# Mutating a nanobody against a thiamine-binding protein domain

The target is a thiamine-binding protein domain-containing protein from Kickxellaceae.

Target sequence: MYVSGEIQIVPIGADVSFTRYIAKVKTILDASGLQHTMHDSGTNFQGDFALVTRVTEECMQSVMDNGAPRVLCYLKLGARTDKEYAKELPAAEKVKKYLDQQQQEQ

Starting nanobody, numbered sequentially along the chain: QVQLQESGGGLVQAGGSLRLSCAASGSSYSIITEGWYRQAPGKEREFVAGIYRDDLISYADSVKGRFTISRDNDTVYLQMNSLKPEDTAVYYCAALGKSKSGTKTLELYWGQGTQVTVSS

Structure prediction before any mutation:
């Protein structure tokens, strides 16, 4: 099942830098092949459910491996059957398409 | 440290095939996942394929059905069939590894890259 959503990983009971945990999560996401965008409140993603589940487990385990005695995970998932998820265009293609559309409307 | 060495790149005509290899070496590490990325001139590095130690496999949509990732011991292969000019890029092997000794540091290791050129 192809899904989209957001994941937020929160270390509990650790005094270590939050930045260190986020760096590990980013590394895992980069290695997974999930389409993802990290932002201030979590990470948006889309991909196969089995891959999302594996990545979620790895992210949670990484936080505990780095010294947090507890981890809290907020995972929001969505799926749909009425159309396919849009493939992300390369950034340059998206900008060009947007600009071309603006010229046509003016 | 994990050292990754790619091989198998080259020049091929459209519709042809290449097989890339990535040999991992290094002591005191545990590999979680291995994979291939590529970077065409003027573009960002993009994911191509990955394989977990528990055999979960992931492909980029652009290569599904044409590329096959596999593993034999410490070597990961990428079989690339039905190659297109847009597959032209430097292909990088990558490994997510955890040190077995000292601090269990999680690191993403990269090879030096191998050039794949697909002519029309």
């Amino acid at each position: 099942m192809y899904v989209s959503g957001e994941i937020q990983i929160v270390p509990i009971g650790a005094d270590v830098s939050f930045t260190r945990y986020i760096a590990k999560v980013k590394t895992i996401l980069d290695a997974s092949g999930l389409q993802h965008t990290m932002h201030d409140s979590g990470t948006n993603f889309q991909g196969d459910f089995a891959l999302v589940t594996r990545v979620t487990e790895e992210c949670m385990q990484s936080v505990m491996d780095n010294g947090a005695p507890r981890v809290l995970c907020y995972l929001k998932l969505g799926a749909r059957t009425d159309k396919e998820y849009a493939k992300e265009l390369p950034a340059a293609e998206k900008v060009k398409k947007y600009l071309d559309q603006q010229q046509q409307e003016q | 440290q994990v050292q990754l060495q790619e091989s198998g790149g080259g020049l091929v005509q459209a519709g042809g095939s290449l097989r890339l290899s990535c040999a991992a070496s290094g002591s005191s590490y545990s590999i979680i996942t291995e994979g291939w990325y590529r970077q065409a001139p003027g573009k960002e590095r993009e994911f191509v394929a990955g394989i977990y130690r528990d055999d979960l496999i992931s492909y980029a949509d652009s290569v599904k059905g044409r590329f096959t990732i596999s593993r034999d011991n410490d070597t990961v292969y990428l079989q690339m069939n039905s190659l297109k000019p847009e597959d032209t890029a430097v292909y990088y092997c990558a490994a997510l590894g955890k040190s077995k000794s000292g601090t269990k540091t999680l690191e993403l290791y990269w090879g030096q890259g191998t050039q794949v050129t697909v002519s029309s």

All structures and binding effects described here are computed, not measured in a laboratory.

1. The binder receives Leu56Ile in CDR2 and Leu108Ala in CDR3. Leu56 rests against target Ala50, Leu51 and Arg54, while Leu108 grazes target Thr27 and Ala31. Predicted affinity is lower, so the starting design remains the running best. No reliable pose emerges, leaving the cause open.

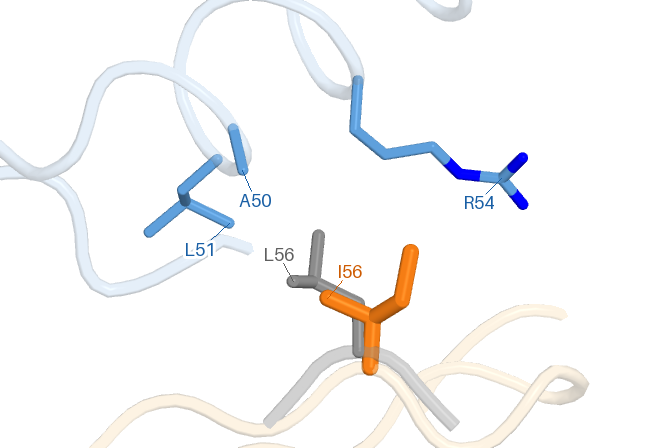
Leu56Ile overlaid on the earlier pose by target Ala50, Leu51 and Arg54, with the old side chain gray, the new orange and the target blue. Dashes in these pictures mark polar contacts in a single prediction; the discussion ignores those that don't recur across predictions.

2. Leu56Arg accompanies Leu96Phe, which replaces a CDR3 leucine lying against target Ile28 and Ala31. The variant is a much poorer predicted binder and cannot be placed with confidence. Arginine may be repelled by target Arg54, or phenylalanine may be too bulky.

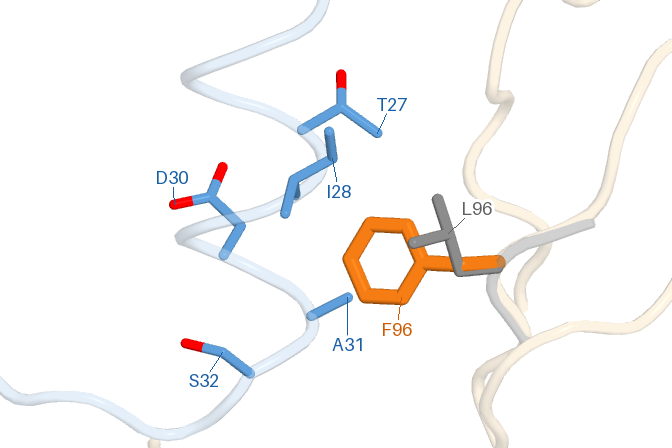
Leu96Phe overlaid on the earlier pose near target Ile28 and Ala31.

3. Ser58Asn (CDR2) and Thr105Asp (CDR3) alter marginal contacts: Ser58 with target Ser32 and Leu51, and Thr105 with target Lys24. The pair is predicted to be beneficial and becomes the running best. Asn58 hydrogen-bonds to the target's Ser32 backbone and meets its Leu51, while Asp105 forms a salt bridge with target Arg20. Either new polar interaction could explain the gain.

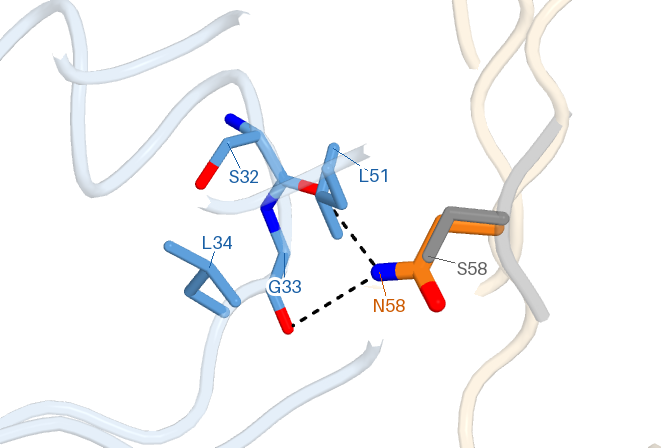
Ser58Asn beside target Ser32, Gly33 and Leu51.

4. In CDR2, Tyr52Val removes a ring that covers target Leu51 and Arg54, and Asp54Glu lengthens an acid paired with that arginine. Predicted affinity is far lower. The pose is uncertain, but as glutamate preserves the charge, losing the ring is a plausible cause.

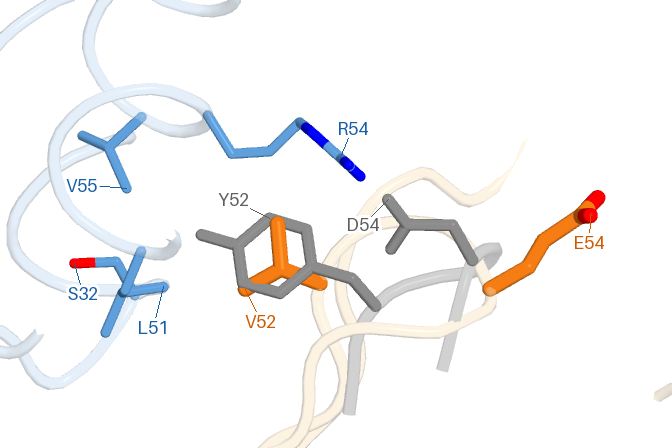
Tyr52Val and Asp54Glu near target Leu51 and Arg54.

5. Leu56Trp enlarges the residue on target Ala50, Leu51 and Arg54, and Lys98Asn replaces a CDR3 lysine paired with target Asp65. The result is a poorer predicted binder. Trp56 keeps the same partners, and binder Tyr37 and Leu108 gain contacts with target Ala31, but Asn98 makes no lasting contact. The lost salt bridge may outweigh these additions.

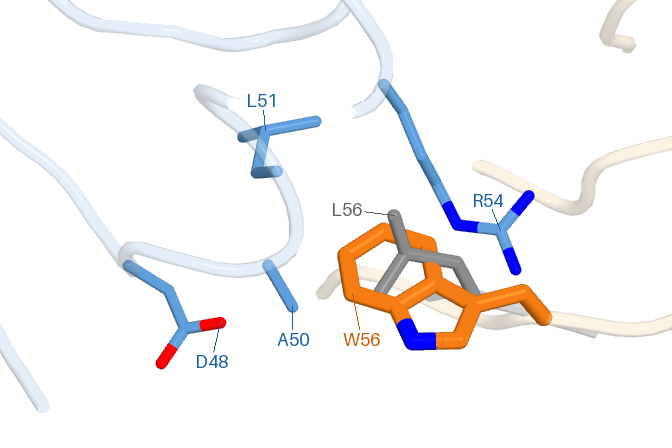
Leu56Trp beside target Ala50, Leu51 and Arg54.

6. Thr33Ile (CDR1) is combined with Leu106Ile (CDR3). Thr33 skims target Ala31; Leu106 touches target Ile28 and hydrogen-bonds through its backbone to target Lys24. The combination is predicted to be neutral and is not kept. Ile33 settles against target Ala31 and Ser32, and Ile106 adds packing with target Lys24 and Thr27, yet the extra contact brings no evident benefit.

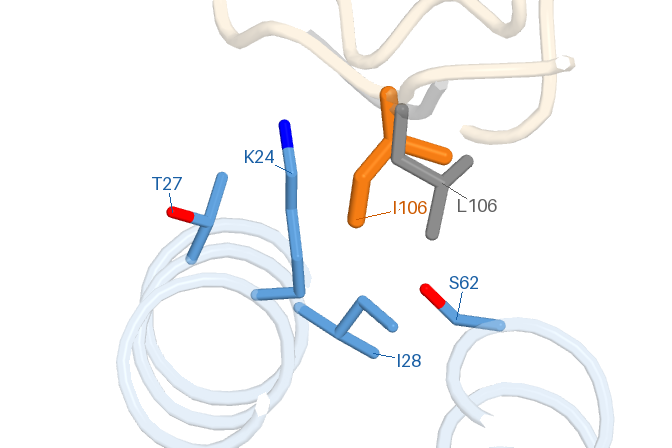
Leu106Ile among target Lys24, Thr27 and Ile28.

7. Leu56Phe and Leu96His put rings in place of the leucines on target Ala50, Leu51 and Arg54 and on target Ile28 and Ala31, respectively. This is predicted to be strongly deleterious. No dependable pose is found; flat rings may fit these patches less well than leucine.

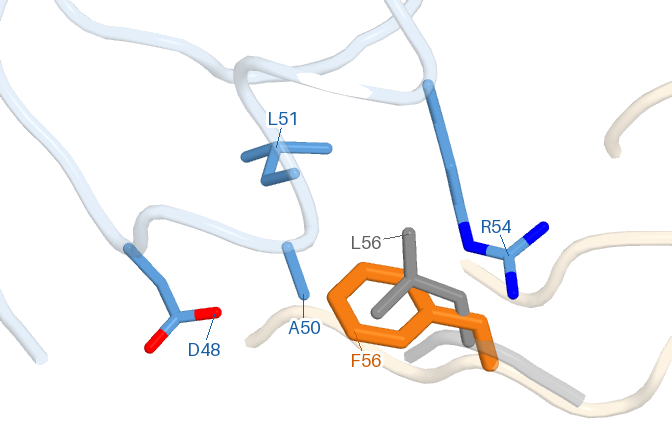
Leu56Phe near target Ala50, Leu51 and Arg54.

8. Arg53Asp reverses the charge of a CDR2 residue with no stable target contact, and Leu106Ile returns beside target Lys24 and Ile28. Predicted affinity is higher, and both mutations join the running best. Asp53 forms a salt bridge with target Arg54, while Ile106 retains the backbone hydrogen bond and lies against target Lys24 and Ile28. Turning likely repulsion into attraction probably helps, although neither mutation is tested alone.

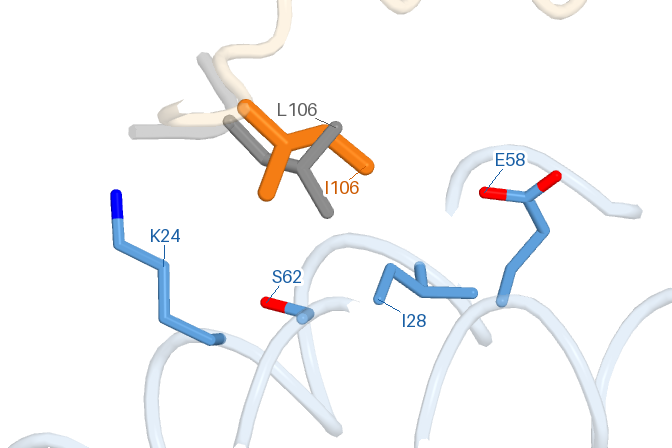
Leu106Ile beside target Lys24 and Ile28.

9. Thr33Ile, at the edge of target Ala31, now accompanies Tyr52Phe, which removes the hydroxyl from the ring on target Leu51 and Arg54. The variant is a better predicted binder and becomes the running best. Ile33 contacts target Ala31 and Ser32, Phe52 also reaches that serine, and binder Asn58 gains a hydrogen bond to the target's Gly33 backbone. The two nonpolar side chains may fit together around the serine.

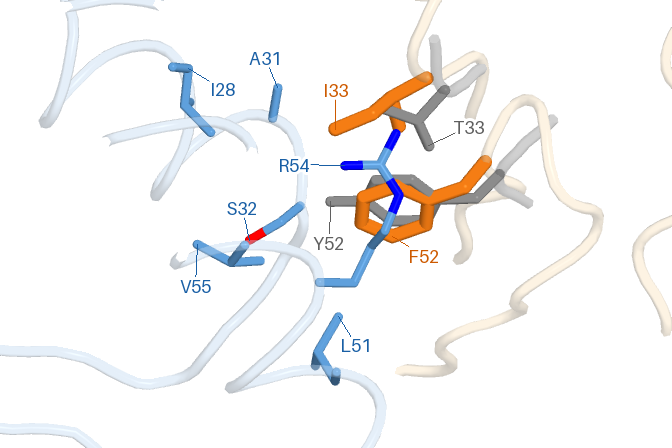
Tyr52Phe and Thr33Ile around target Ala31, Ser32, Leu51 and Arg54.

10. Phe52His changes the ring on target Ser32, Leu51 and Arg54, while Asp54Leu removes an acid paired with that arginine. Predicted affinity is much lower. His52 no longer reaches the arginine, Leu54 offers it only packing, and binder Ile106 loses its packing against target Lys24. The weakened hold on the arginine probably contributes.

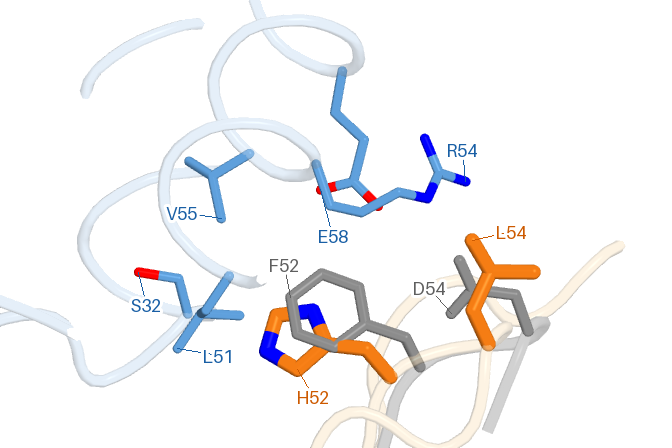
Phe52His and Asp54Leu near target Ser32, Leu51 and Arg54.

11. Ser28Gly and Glu34Met alter CDR1 residues with no persistent target contact. Predicted affinity is essentially unchanged, and neither is retained. Both positions stay off the interface, which probably explains this, although binder Asp105 regains a salt bridge with target Arg20.

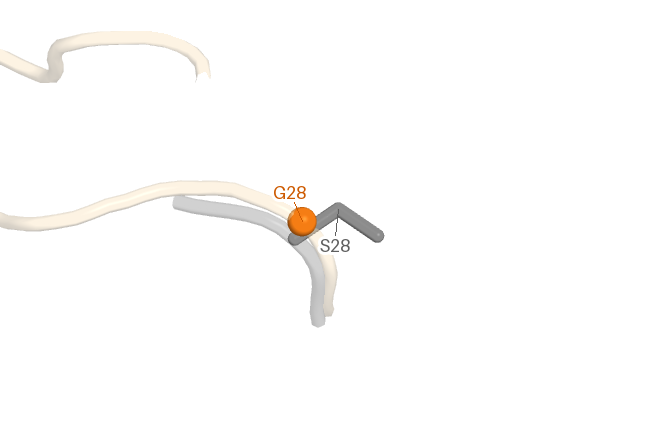
Ser28Gly, with no target residue close enough to draw.

12. Asn58Arg replaces the residue bonded to the backbone of target Ser32 and Gly33, and Leu96Glu places an acid at target Ile28 and Ala31. The variant is a far poorer predicted binder, with no trustworthy pose. Burying a charge against a nonpolar patch could be costly, as could losing the asparagine's bonds.

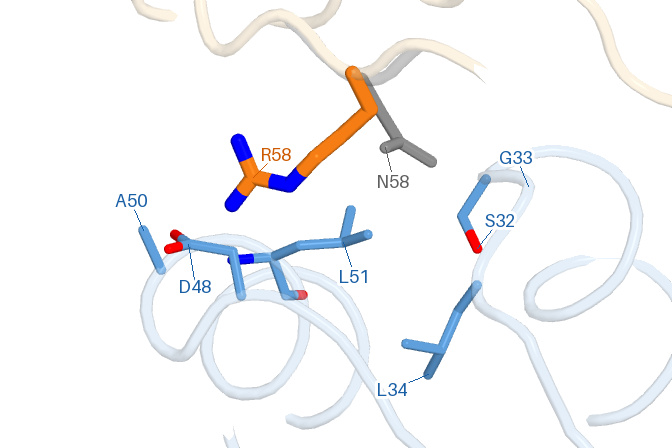
Asn58Arg overlaid on the earlier pose near target Ser32, Gly33 and Leu51.

13. Phe52Tyr restores the hydroxyl to the ring on target Ser32, Leu51 and Arg54, and Lys104Ser shortens a CDR3 residue lying against target Asp65. The pair is predicted to be strongly deleterious. Tyr52 adds a hydrogen bond to the target's Ser32 backbone and reaches its Val55, whereas Ser104 only brushes target Asp65 and Asn66. Losing the lysine or burying the hydroxyl could be responsible.

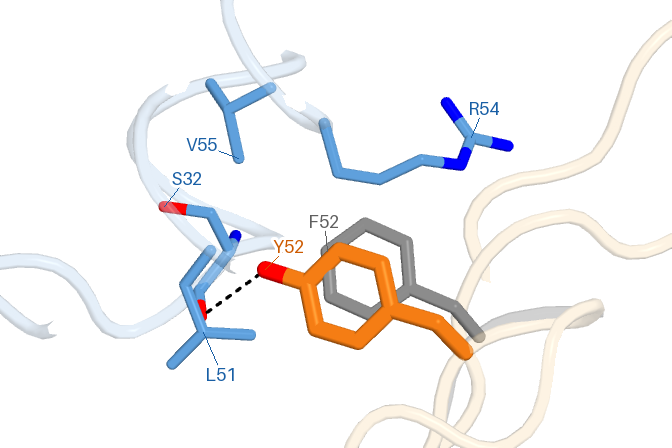
Phe52Tyr beside target Ser32, Leu51, Arg54 and Val55.

14. Asp53Gly removes a partner of target Arg54, and Ile106Thr shrinks the side chain on target Lys24 and Ile28. Predicted affinity is far lower. Thr106 keeps its backbone bond but loses the packing, and both original salt bridges to the arginine disappear. A new one from binder Asp55 apparently cannot compensate.

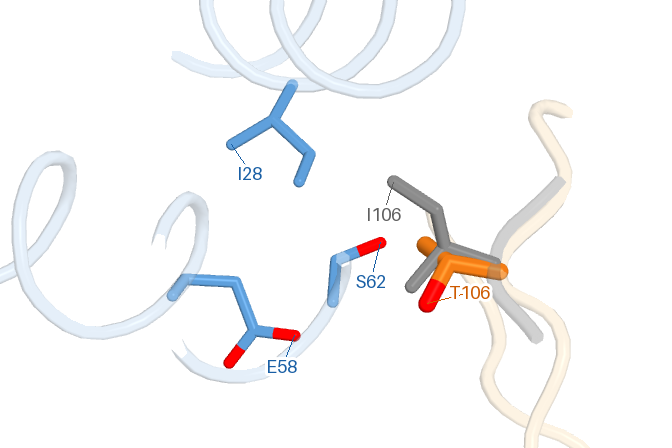
Ile106Thr near target Ile28 and Ser62, with the old binder overlaid on the new pose.

15. Asp53Trp and Leu96Tyr bring large rings to positions that bridge to target Arg54 and touch target Ile28 and Ala31, respectively. This is a much poorer predicted binder. Trp53 merely leans on the arginine. Tyr96 extends to target Thr27, while binder Asp105 loses a salt bridge to target Lys24 and binder Ile106 shifts toward target Ser62, suggesting that the added bulk displaces CDR3.

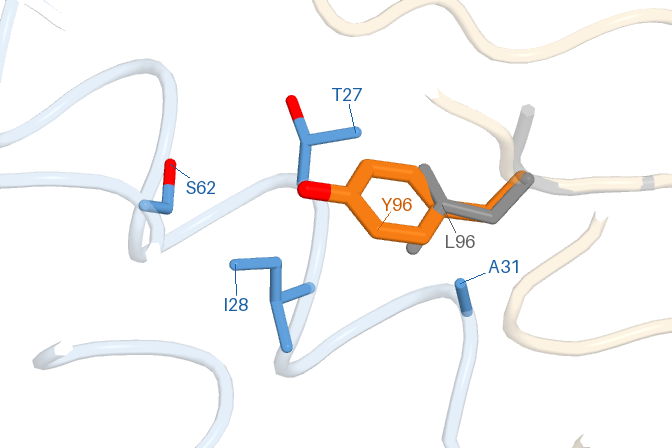
Leu96Tyr near target Thr27, Ile28 and Ala31, with the old binder overlaid on the new pose.

16. Asn58Ile replaces the amide bonded to target Ser32 and Gly33, and Lys98His replaces a lysine now paired with target Glu58 and Asp65. The mutations are predicted to be deleterious. Ile58 keeps only the contact with target Leu51, His98 has no stable partner, and binder Tyr37 loses its bond to target Ala31. These polar losses probably explain the decline.

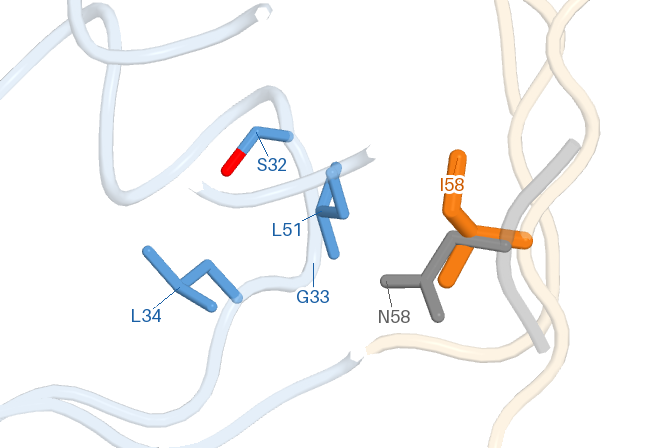
Asn58Ile beside target Ser32, Gly33 and Leu51.

17. Phe52Trp enlarges the ring on target Ser32, Leu51 and Arg54, while Asp105Thr removes the acid paired with target Lys24. The variant is a comparable predicted binder and is not adopted. Trp52 additionally reaches target Val55, Thr105 makes only glancing contacts, and binder Asn58 loses its bond to target Gly33. Broader packing may offset the polar losses.

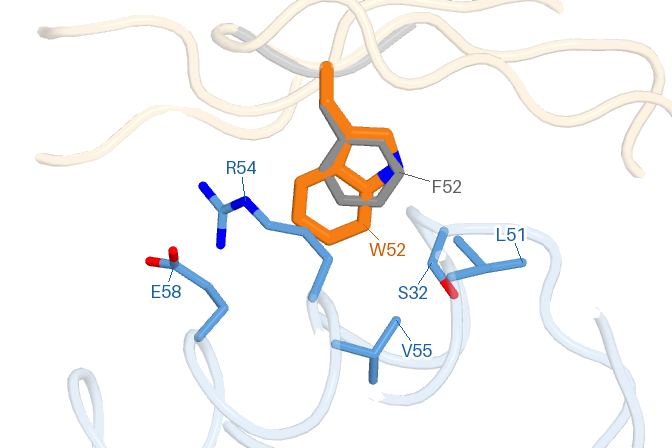
Phe52Trp beside target Ser32, Leu51, Arg54 and Val55.

18. Phe52Met substitutes a flexible chain for the ring on target Ser32, Leu51 and Arg54, and Leu96Pro alters the contact with target Ile28 and Ala31. Predicted affinity is much lower, and the pose is unresolved. Proline may distort CDR3, and methionine may cover its patch less well.

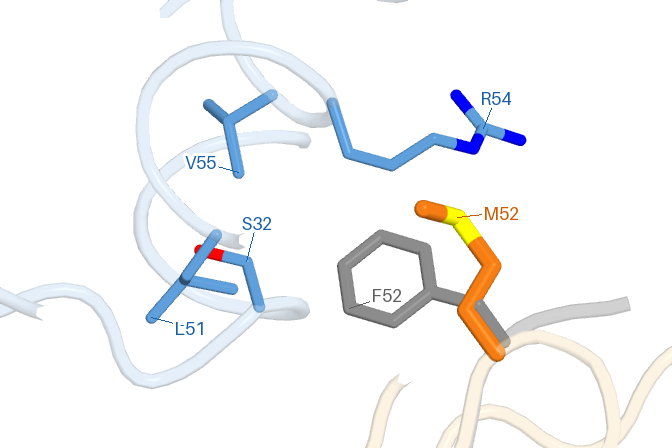
Phe52Met overlaid on the earlier pose near target Ser32, Leu51 and Arg54.

19. Leu96Arg introduces a charge at target Ile28 and Ala31, and Lys104Asp reverses one beside target Asp65. The pair is predicted to be strongly deleterious. No convincing pose is obtained, but a buried arginine and repulsion between aspartates are both plausible causes.

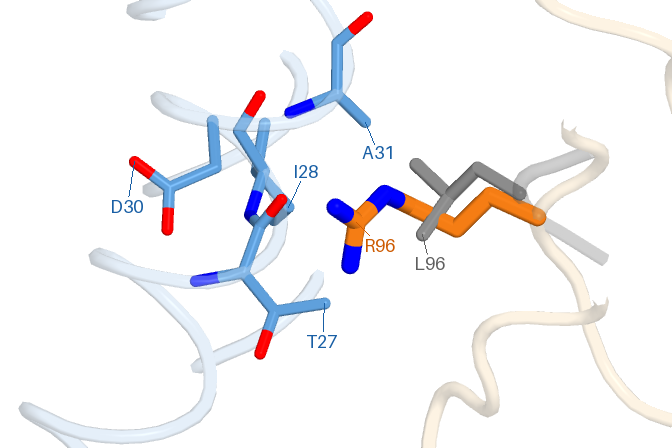
Leu96Arg overlaid on the earlier pose near target Ile28 and Ala31.

The best design overall is variant 9, carrying Thr33Ile, Tyr52Phe, Arg53Asp, Ser58Asn, Thr105Asp and Leu106Ile. It is a far better predicted binder than the starting design, with a confidently modelled interface.

Final sequence: QVQLQESGGGLVQAGGSLRLSCAASGSSYSIIIEGWYRQAPGKEREFVAGIFDDDLINYADSVKGRFTISRDNDTVYLQMNSLKPEDTAVYYCAALGKSKSGTKDIELYWGQGTQVTVSS

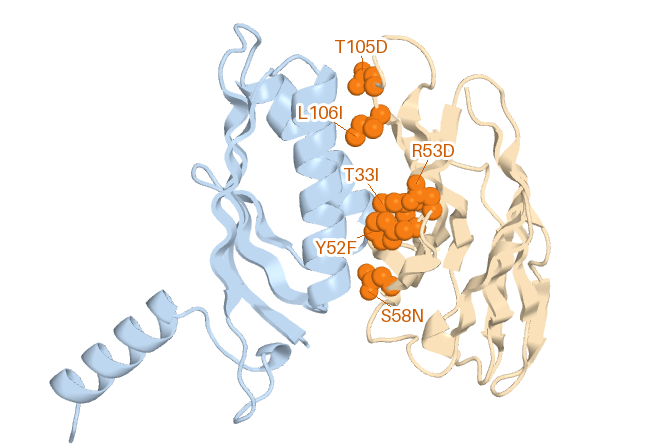
The final complex, with the target pale blue, the binder pale orange and side chains that differ from the start as orange spheres.

The predictions favor nonpolar packing on the target's helices, supported by matched charges, although paired mutations leave each individual preference an inference. Target Ile28 and Ala31 suit binder Leu96, flanked by Ile33 and Ile106. The patch around target Leu51 suits leucine at binder position 56 and a large nonpolar ring at 52, where phenylalanine is favored and tryptophan appears tolerated. Binder Asn58 and framework Tyr37 hydrogen-bond to the target backbone between Asp30 and Gly33, with binder Phe47 packed alongside.

Around this core, the predictions favor acids at binder positions 53 and 54 for target Arg54, and lysines at 98 and 104 near target Asp65. An acid at 105, facing target Lys24 or Arg20, seems less essential. They disfavor removing the ring at 52, shrinking Ile106, neutralizing the other charged partners, and replacing Leu56 or, above all, Leu96, where every variant tried has much lower predicted affinity.